# Fitting an antibody to a helical face of an isomerase

The site on 5-carboxymethyl-2-hydroxymuconate isomerase from Rhodospirillales poses a problem of mixed chemistry. Its helices and a short loop present carboxylates, amides and hydroxyls interspersed with hydrophobic side chains. A binder has to cover the nonpolar surface while compensating the polar groups for the water they lose.

Target sequence: MPHCIVEYAAPLQNQINVSSLVDDLFSGMVDTGLFDPTTIKVRAVPSDHFKTGSDKQLYIHTTVKLLPGRSSQQKETLGQALMDIKAQALAGAAMLSVEVVDLSDAYFK

Starting antibody Fv: VH: QITLKESGPTLVKPTQTLTLTCTFSGFSDFNSLRRVSWIRQPPGKALEWLALIRYNDGTSNNPSLKSRLTVTKDTSKNQVVLTMTNMDPVDTATYYCARQLLFSDDNYWGQGTLVTVSS VL: DIQMTQSPSSLSTSVGDRVTITCRASQGIVVLLAWYQQKPGKAPKLLIYEATSLASGVASRFSGSGSGTDFTFTISSLQPEDVATYFCQQLSIPPETFGQGTKLEIK

Folding the sequences together gives this model.
């Protein structure tokens, strides 16, 4: 039941294809083998108002929320795999980050 | 027992279209299989990754061959099909289908099929 | 595309020797690298996945190390049955490219 949420500075849509990035992240999650692929959800949300510590620096942050039970190594490797996908897609256009966290016990679907 | 097996012509003339079939067994469905890759190896040379298809028909193709490659699946027959157009003698290689995942040592390869391209 | 540069291209050494093969990725791939052994006429056999993890049923003399761009494959004590060609593959981003291979022979 993983959720992959991409939050990006809105001007990035003029430099990269965000829909293609969503597709690439989805495919990356399928390729891990960690998930039932029919349960993967990826979405991208633009930030129209943002500020970073560096003037005119754009950013793109990705959070993966997954069911508890994966090892720290699996979560670390998953996060690094998604960083690689983002790095290739962004080609230096923005600062990148990925965080992998467990869904809370109060998760209903 | 999980297996993959390539089948198709062993001899193709230049300019013809190659069609290769990968038949898999030992999986309950394509969702469990997740994806299948095509890889080739010219005699005595390095392996070259060609393409893959995922359970949802999502594909990735080698950009150097992009316009020549099509990968499809037929889940009712447990098959994945590679089509490669405009064959040339440099495309002579052993063609493999394989199932590879990032976090798994469940790595399955077919035995390979040699395809020779000559006039 | 991520280019994988493997070295050496060939290696001839003695039974019992330590063997080291390297792969370098043209950009960071974290640990998304596999090592394969291929004998003539056979499909590749997975030895190492995730750069450092030994595949099931693979002898403990085989090991992998590295992360990012620089990766090393080691045979701690070469055995006669280890005569083969060895390949790395990156699995980070399609095309999931292979190294050029290292042909290993015994003197």

HC and LC mark the antibody's heavy and light chains, and numbering runs sequentially along each chain, without an antibody scheme. All structures and outcomes here are computed predictions rather than measurements. Each mutant is compared with the parent sequence, meaning the best design up to that point.

## 1. HC F103Y

Predicted binding after HC F103Y is far worse than that of the parent sequence. The phenylalanine, in CDR-H3, lies against target T32, L34, T77 and L78, and its backbone hydrogen-bonds to that of target T32. The added hydroxyl may be hard to accommodate there, but the mutant yields no reliable model of the complex, so its contacts cannot be read. The mutation is dropped.

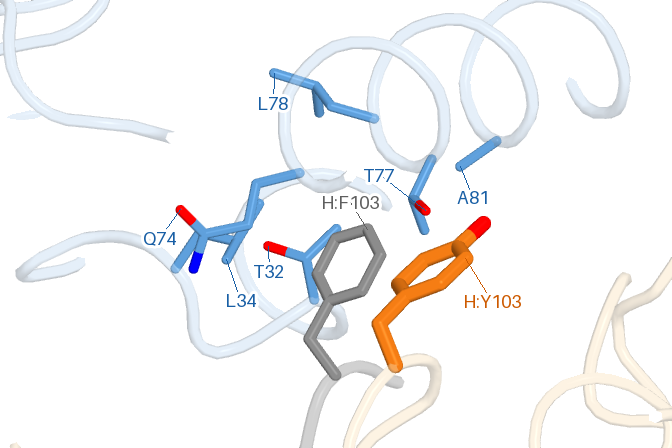
HC F103Y, with the old side chain in gray, the new one in orange, and target T32, L34, Q74, T77, L78 and A81 in blue. These views use one predicted model apiece and draw its polar contacts as dashes; the description keeps to bonds found in a majority of the models.

## 2. HC F103M

If HC F103M is made, the antibody is predicted to bind far better. Methionine keeps the backbone hydrogen bond and the packing against target T32, L34 and T77, and exchanges target L78 for Q74. Elsewhere, HC R54 loses contact with target V30, and HC L102 with target T32. A flexible, nonpolar chain plausibly fits between loop and helix more comfortably than a rigid ring. This mutant becomes the parent sequence.

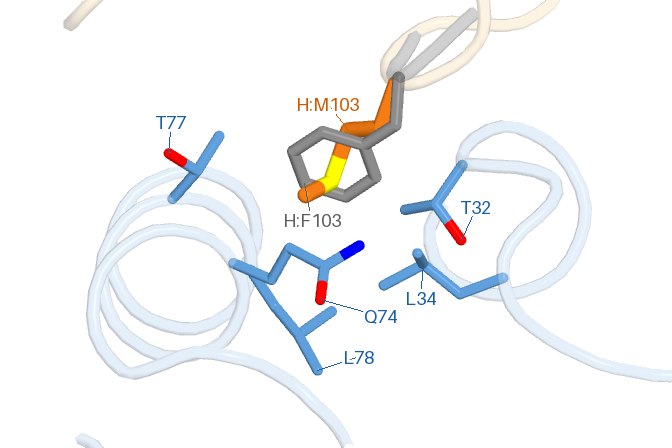
HC F103M among target T32, L34, Q74, T77 and L78.

## 3. LC V30L

For LC V30L, predicted binding deteriorates relative to the parent sequence. Valine and leucine both rest against target Q80 from this CDR-L1 position, so the contacts do not explain the loss. Valine stays.

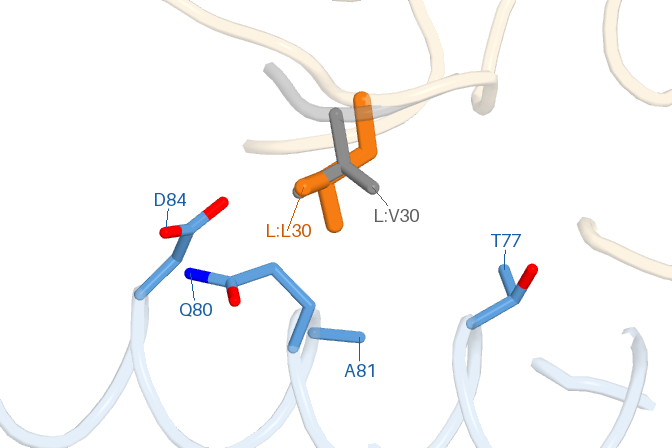
LC V30L beside target T77, Q80, A81 and D84.

## 4. HC L101Q

With HC L101Q, computed binding comes out far weaker. Either side chain at this CDR-H3 position lies over target G33. Glycine leaves the target backbone exposed, and leucine probably covers it cheaply, whereas glutamine would have to shed water from its amide with no hydrogen bond in return. Leucine is retained.

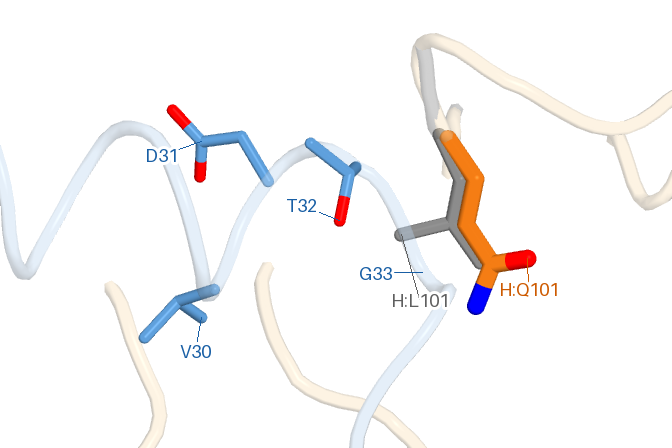
HC L101Q with target V30, D31, T32 and G33.

## 5. LC T52F

The LC T52F mutant looks, in the prediction, like neither a better nor a worse binder than the parent sequence. Threonine in CDR-L2 only grazes target Q73, while phenylalanine packs against it. Covering a flexible polar side chain at the rim seems to be worth little, and the mutation is not kept.

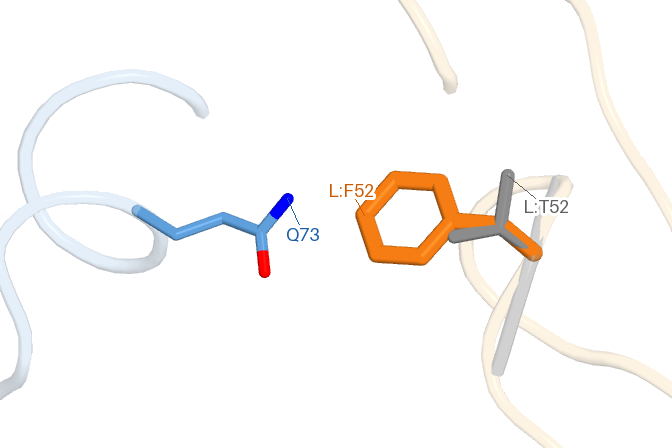
LC T52F next to target Q73.

## 6. HC M103H + LC V30T

Modelled binding after HC M103H + LC V30T is far worse than that of the parent sequence. Histidine keeps the backbone bond and the contacts with target T32, L34 and T77, but loses target Q74. Threonine touches target Q80 as valine does, while the neighboring LC V31 comes off target T77. A polar ring may suit methionine's niche poorly, though the two mutations cannot be separated here. Neither is carried forward.

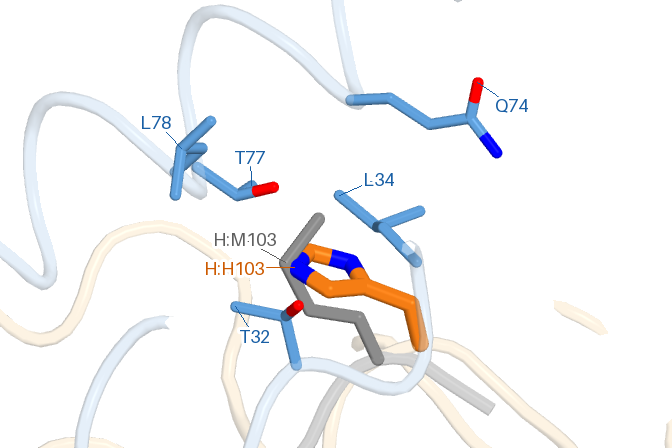
HC M103H among target T32, L34, Q74, T77 and L78.

## 7. LC L32M

If LC L32M is made, the antibody is expected to bind about equally well. This CDR-L1 side chain keeps target A81 and shifts from target T77 to Q80, while HC L102 moves its packing from target D31 to T32. These look like even exchanges, and the parent sequence stands.

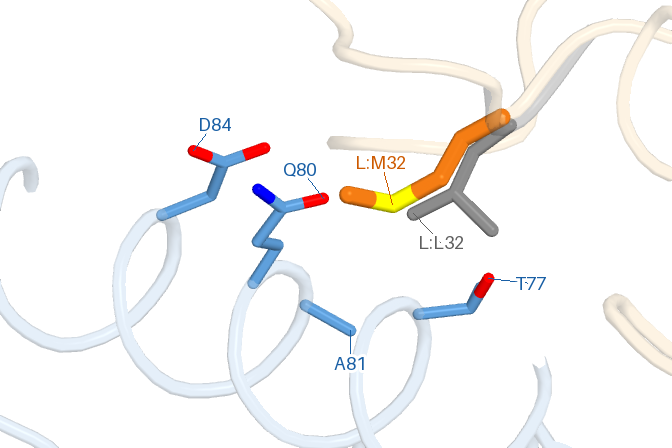
LC L32M beside target T77, Q80, A81 and D84.

## 8. HC N31Y + HC G58K

For HC N31Y + HC G58K, predicted binding improves. In CDR-H1, asparagine's contact with target T38 gives way to tyrosine against target P37. In CDR-H2, where glycine has no lasting contact, lysine forms a salt bridge with target D24, packs against it and hydrogen-bonds to target S20.

The surroundings rearrange too. HC Y55 gains packing against target S27 and a backbone hydrogen bond to target D31, and HC N56 bonds to target D23. Meanwhile HC R35 and R54 lose their salt bridges to target D31, and HC R34 loses its bond to the backbone of target F35. A ring against proline and a cation beside aspartate are both favorable chemistry, but this mutant does not divide the credit. Both mutations enter the parent sequence.

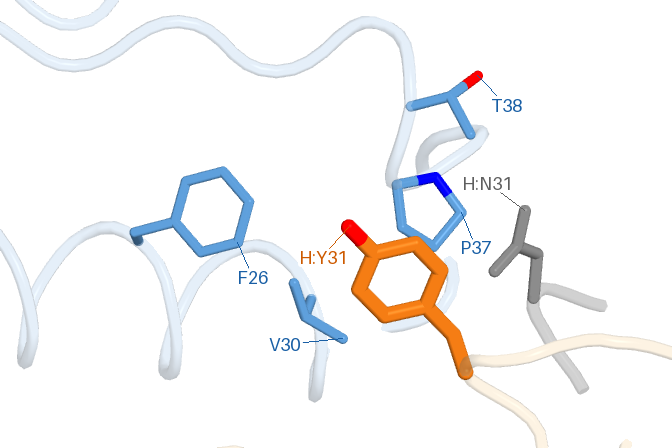
HC N31Y with target F26, V30, P37 and T38.

## 9. LC S92R

With LC S92R, computed binding comes out stronger. This CDR-L3 serine hydrogen-bonds to target D84 in the starting design, but hardly reaches it in the parent sequence. Arginine lies along target Q80 and forms a salt bridge with that aspartate, so its length and charge probably both help. The mutation is carried forward.

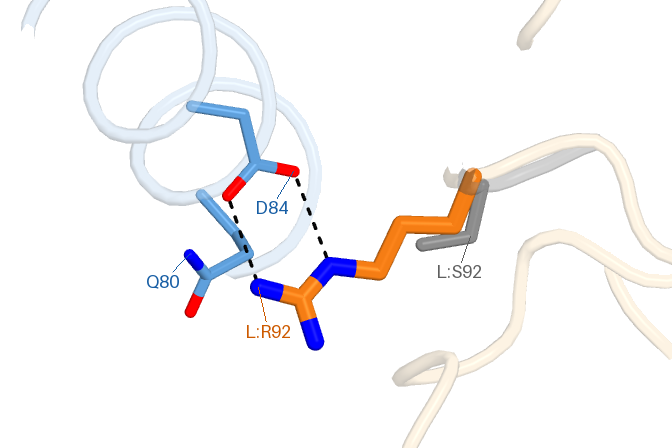
LC S92R beside target Q80 and D84.

## 10. HC Y55R

The HC Y55R mutant looks like a far worse binder in the prediction. Tyrosine in CDR-H2 spreads across target F26, S27 and V30 and makes a backbone hydrogen bond to target D31. Arginine retains only target V30, and HC N56 loses a hydrogen bond to target S27. Despite the nearby aspartates, this patch seems to need broad packing more than charge. Tyrosine stays.

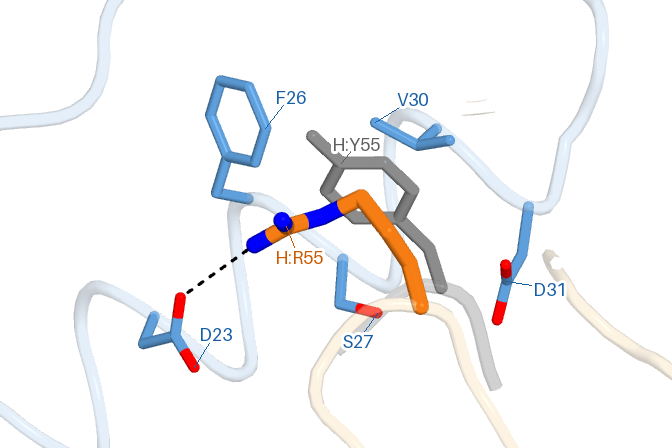
HC Y55R with target D23, F26, S27, V30 and D31.

## 11. HC R54I + HC L101H

Predicted binding after HC R54I + HC L101H is far worse than that of the parent sequence. At HC 54 in CDR-H2, both residues merely brush target S27 and D31. At HC 101, histidine keeps target G33 but trades target D31 for T32. HC R35 loses its backbone hydrogen bond to target D31, and HC N56 a bond to target S27. The result echoes HC L101Q, although removing a positive charge near an acidic surface could also contribute. Both mutations are dropped.

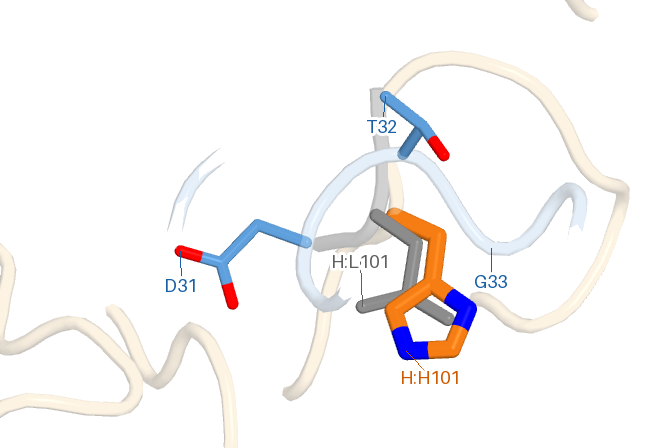
HC L101H beside target D31, T32 and G33.

## 12. HC Y55L

If HC Y55L is made, the antibody is predicted to bind worse. Leucine preserves the hydrophobic contacts with target F26 and V30, but gives up target S27 and the backbone bond to target D31. HC N56 loses bonds to target D23 and S27, and HC R35 swaps its backbone bond to target D31 for a salt bridge. The remaining nonpolar packing may be why leucine costs less than arginine. The parent sequence keeps tyrosine.

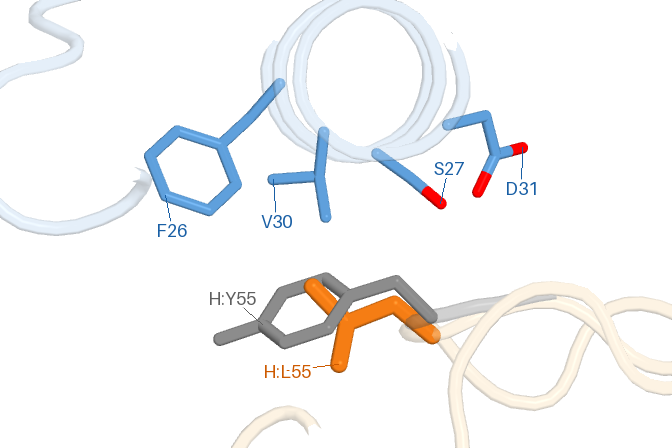
HC Y55L with target F26, S27, V30 and D31.

## 13. LC V31Q

For LC V31Q, modelled binding is essentially unchanged. Valine in CDR-L1 touches target Q73 and T77, whereas glutamine touches only the former. Across the interface, HC K58 picks up a hydrogen bond to target S20. The lost contact appears either minor or compensated, and the mutation is not adopted.

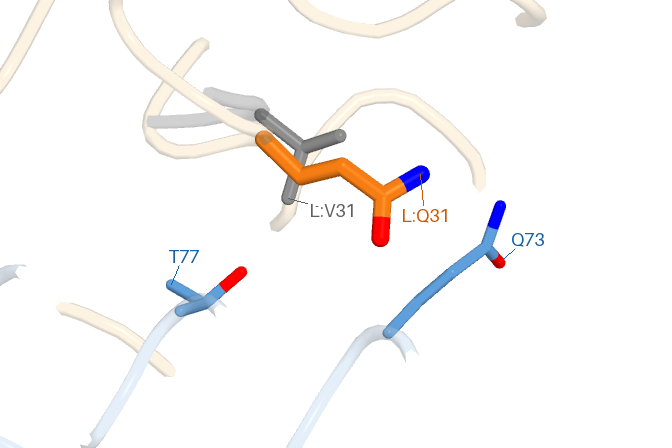
LC V31Q next to target Q73 and T77.

## 14. HC K58I

With HC K58I, predicted binding comes out weaker. Lysine's salt bridge to target D24 disappears, and isoleucine finds no stable partner. Since no other contact changes, the charge pair probably contributes in its own right. Lysine is retained.

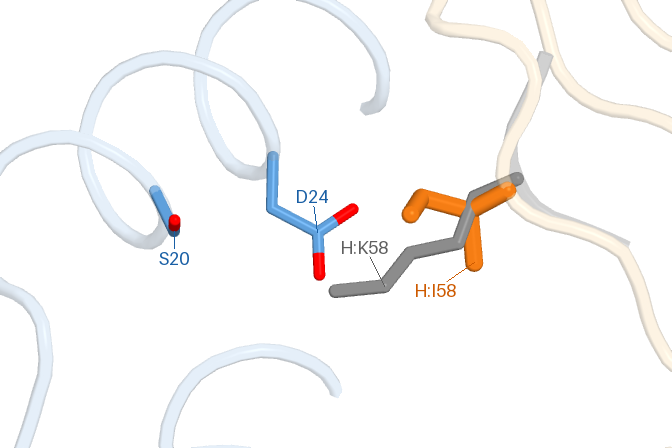
HC K58I with target S20 and D24.

## 15. HC Y31D + HC Y55R

The HC Y31D + HC Y55R mutant is modelled as a worse binder than the parent sequence. Aspartate gives up tyrosine's contact with target P37 and makes no steady replacement. Arginine again holds only target V30, and HC N56 loses its backbone bond to target S27. The loss is milder than for HC Y55R alone, which the contacts do not clearly explain, although HC N56 gains packing against target D23 and HC K58 a bond to target S20. Neither mutation is kept.

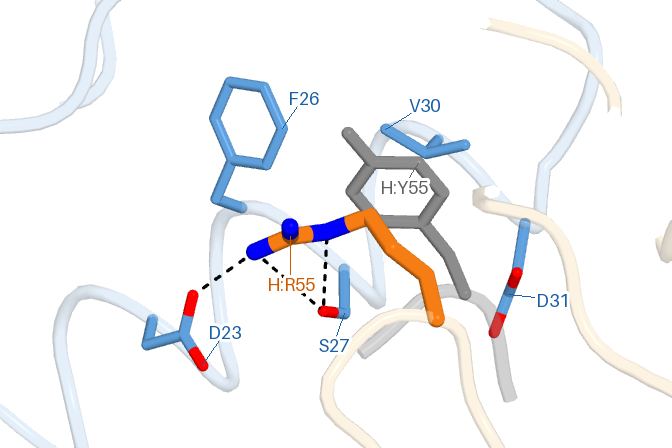
HC Y55R in the double mutant, with target D23, F26, S27, V30 and D31.

## 16. HC K58R

Computed binding after HC K58R is on par with that of the parent sequence. Arginine preserves the salt bridge to target D24 and adds some packing against it. Taken with the isoleucine mutant, this suggests that a positive charge with enough reach is what counts. Lysine stays.

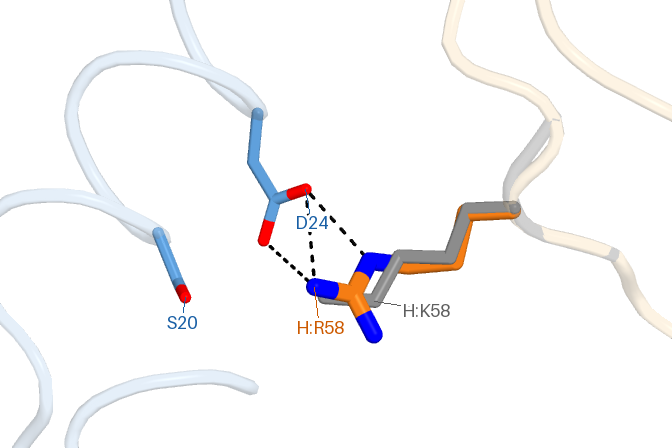
HC K58R beside target S20 and D24.

## 17. HC L101K

If HC L101K is made, the antibody is expected to bind worse. Lysine keeps leucine's contacts with target D31 and G33 and adds target T32, but forms no salt bridge. HC R35 loses its backbone bond to target D31, and HC S104 comes off target G33. As with glutamine, the likely cost is a polar group where nonpolar cover fits better, perhaps softened here by lysine's long aliphatic stem. The mutation is dropped.

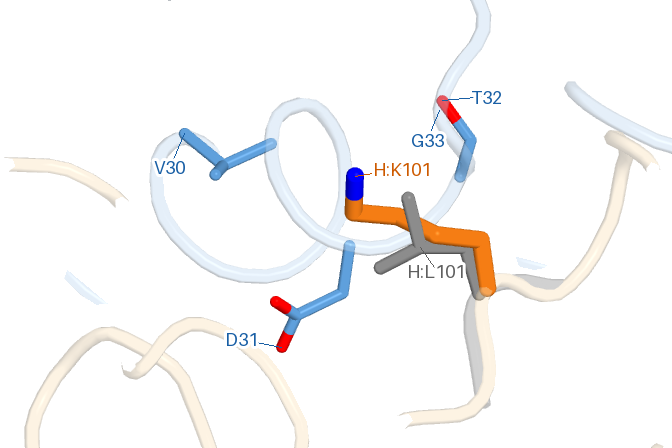
HC L101K with target V30, D31, T32 and G33.

## 18. LC V30Y

For LC V30Y, predicted binding stays about level with the parent sequence. Valine touches target E76 and Q80. Tyrosine keeps the latter and reaches target D84 with both packing and a hydrogen bond. LC R92 loses its contact with target Q80, while HC K58 gains a bond to target S20. Gains and losses may cancel, and the tolerance of tyrosine argues against bulk alone explaining the leucine result. Valine remains.

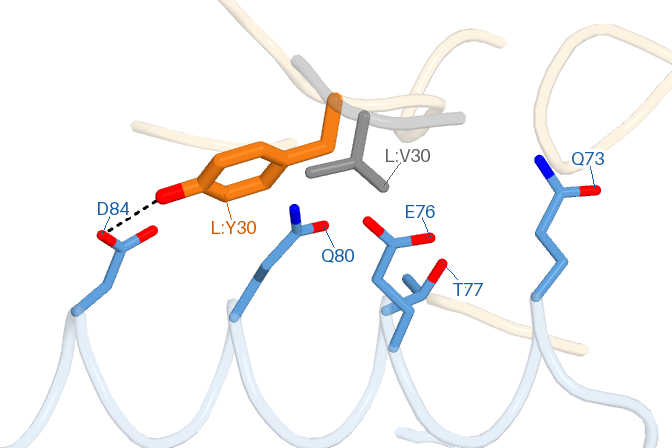
LC V30Y with target Q73, E76, T77, Q80 and D84.

## The resulting design and what the target wants

The best design overall is mutant 9, which carries HC N31Y + HC G58K + HC F103M + LC S92R. It is predicted to bind far better than the starting antibody, and its interface is modelled with confidence.

Final sequence: VH: QITLKESGPTLVKPTQTLTLTCTFSGFSDFYSLRRVSWIRQPPGKALEWLALIRYNDKTSNNPSLKSRLTVTKDTSKNQVVLTMTNMDPVDTATYYCARQLLMSDDNYWGQGTLVTVSS VL: DIQMTQSPSSLSTSVGDRVTITCRASQGIVVLLAWYQQKPGKAPKLLIYEATSLASGVASRFSGSGSGTDFTFTISSLQPEDVATYFCQQLRIPPETFGQGTKLEIK

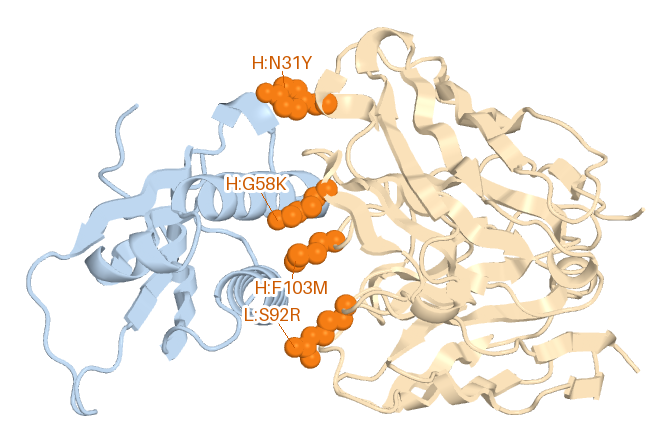
The whole final complex, with the target in pale blue, the antibody in pale orange and the side chains that differ from the start as orange spheres.

At the center, the predictions favor backbone pairing with nonpolar side chains around it. HC L102 and M103 hydrogen-bond to the main chain of target D31 and T32, and the methionine settles among target T32, L34, Q74, T77 and L78. Every design with a ring at HC 103 fares much worse, though histidine is seen only in a double mutant. At HC 101, leucine over target G33 is preferred to the polar and charged replacements tried.

On the helix bearing target F26, S27 and V30, the predictions favor tyrosine at HC 55, with HC N56 hydrogen-bonding alongside. Leucine is a poorer substitute and arginine poorer still. HC Y31 covers target P37, but its own contribution is never isolated.

On the flanks, they favor long cations that reach a carboxylate: lysine or arginine at HC 58 for target D24, and arginine at LC 92 for target D84. The changes tried at LC 30, 31, 32 and 52 bring no predicted gain, and leucine at LC 30 costs some binding in the model. The main things to avoid are giving up the flanking salt bridges and putting polar or charged groups in place of the central packing, even when an aspartate lies close by.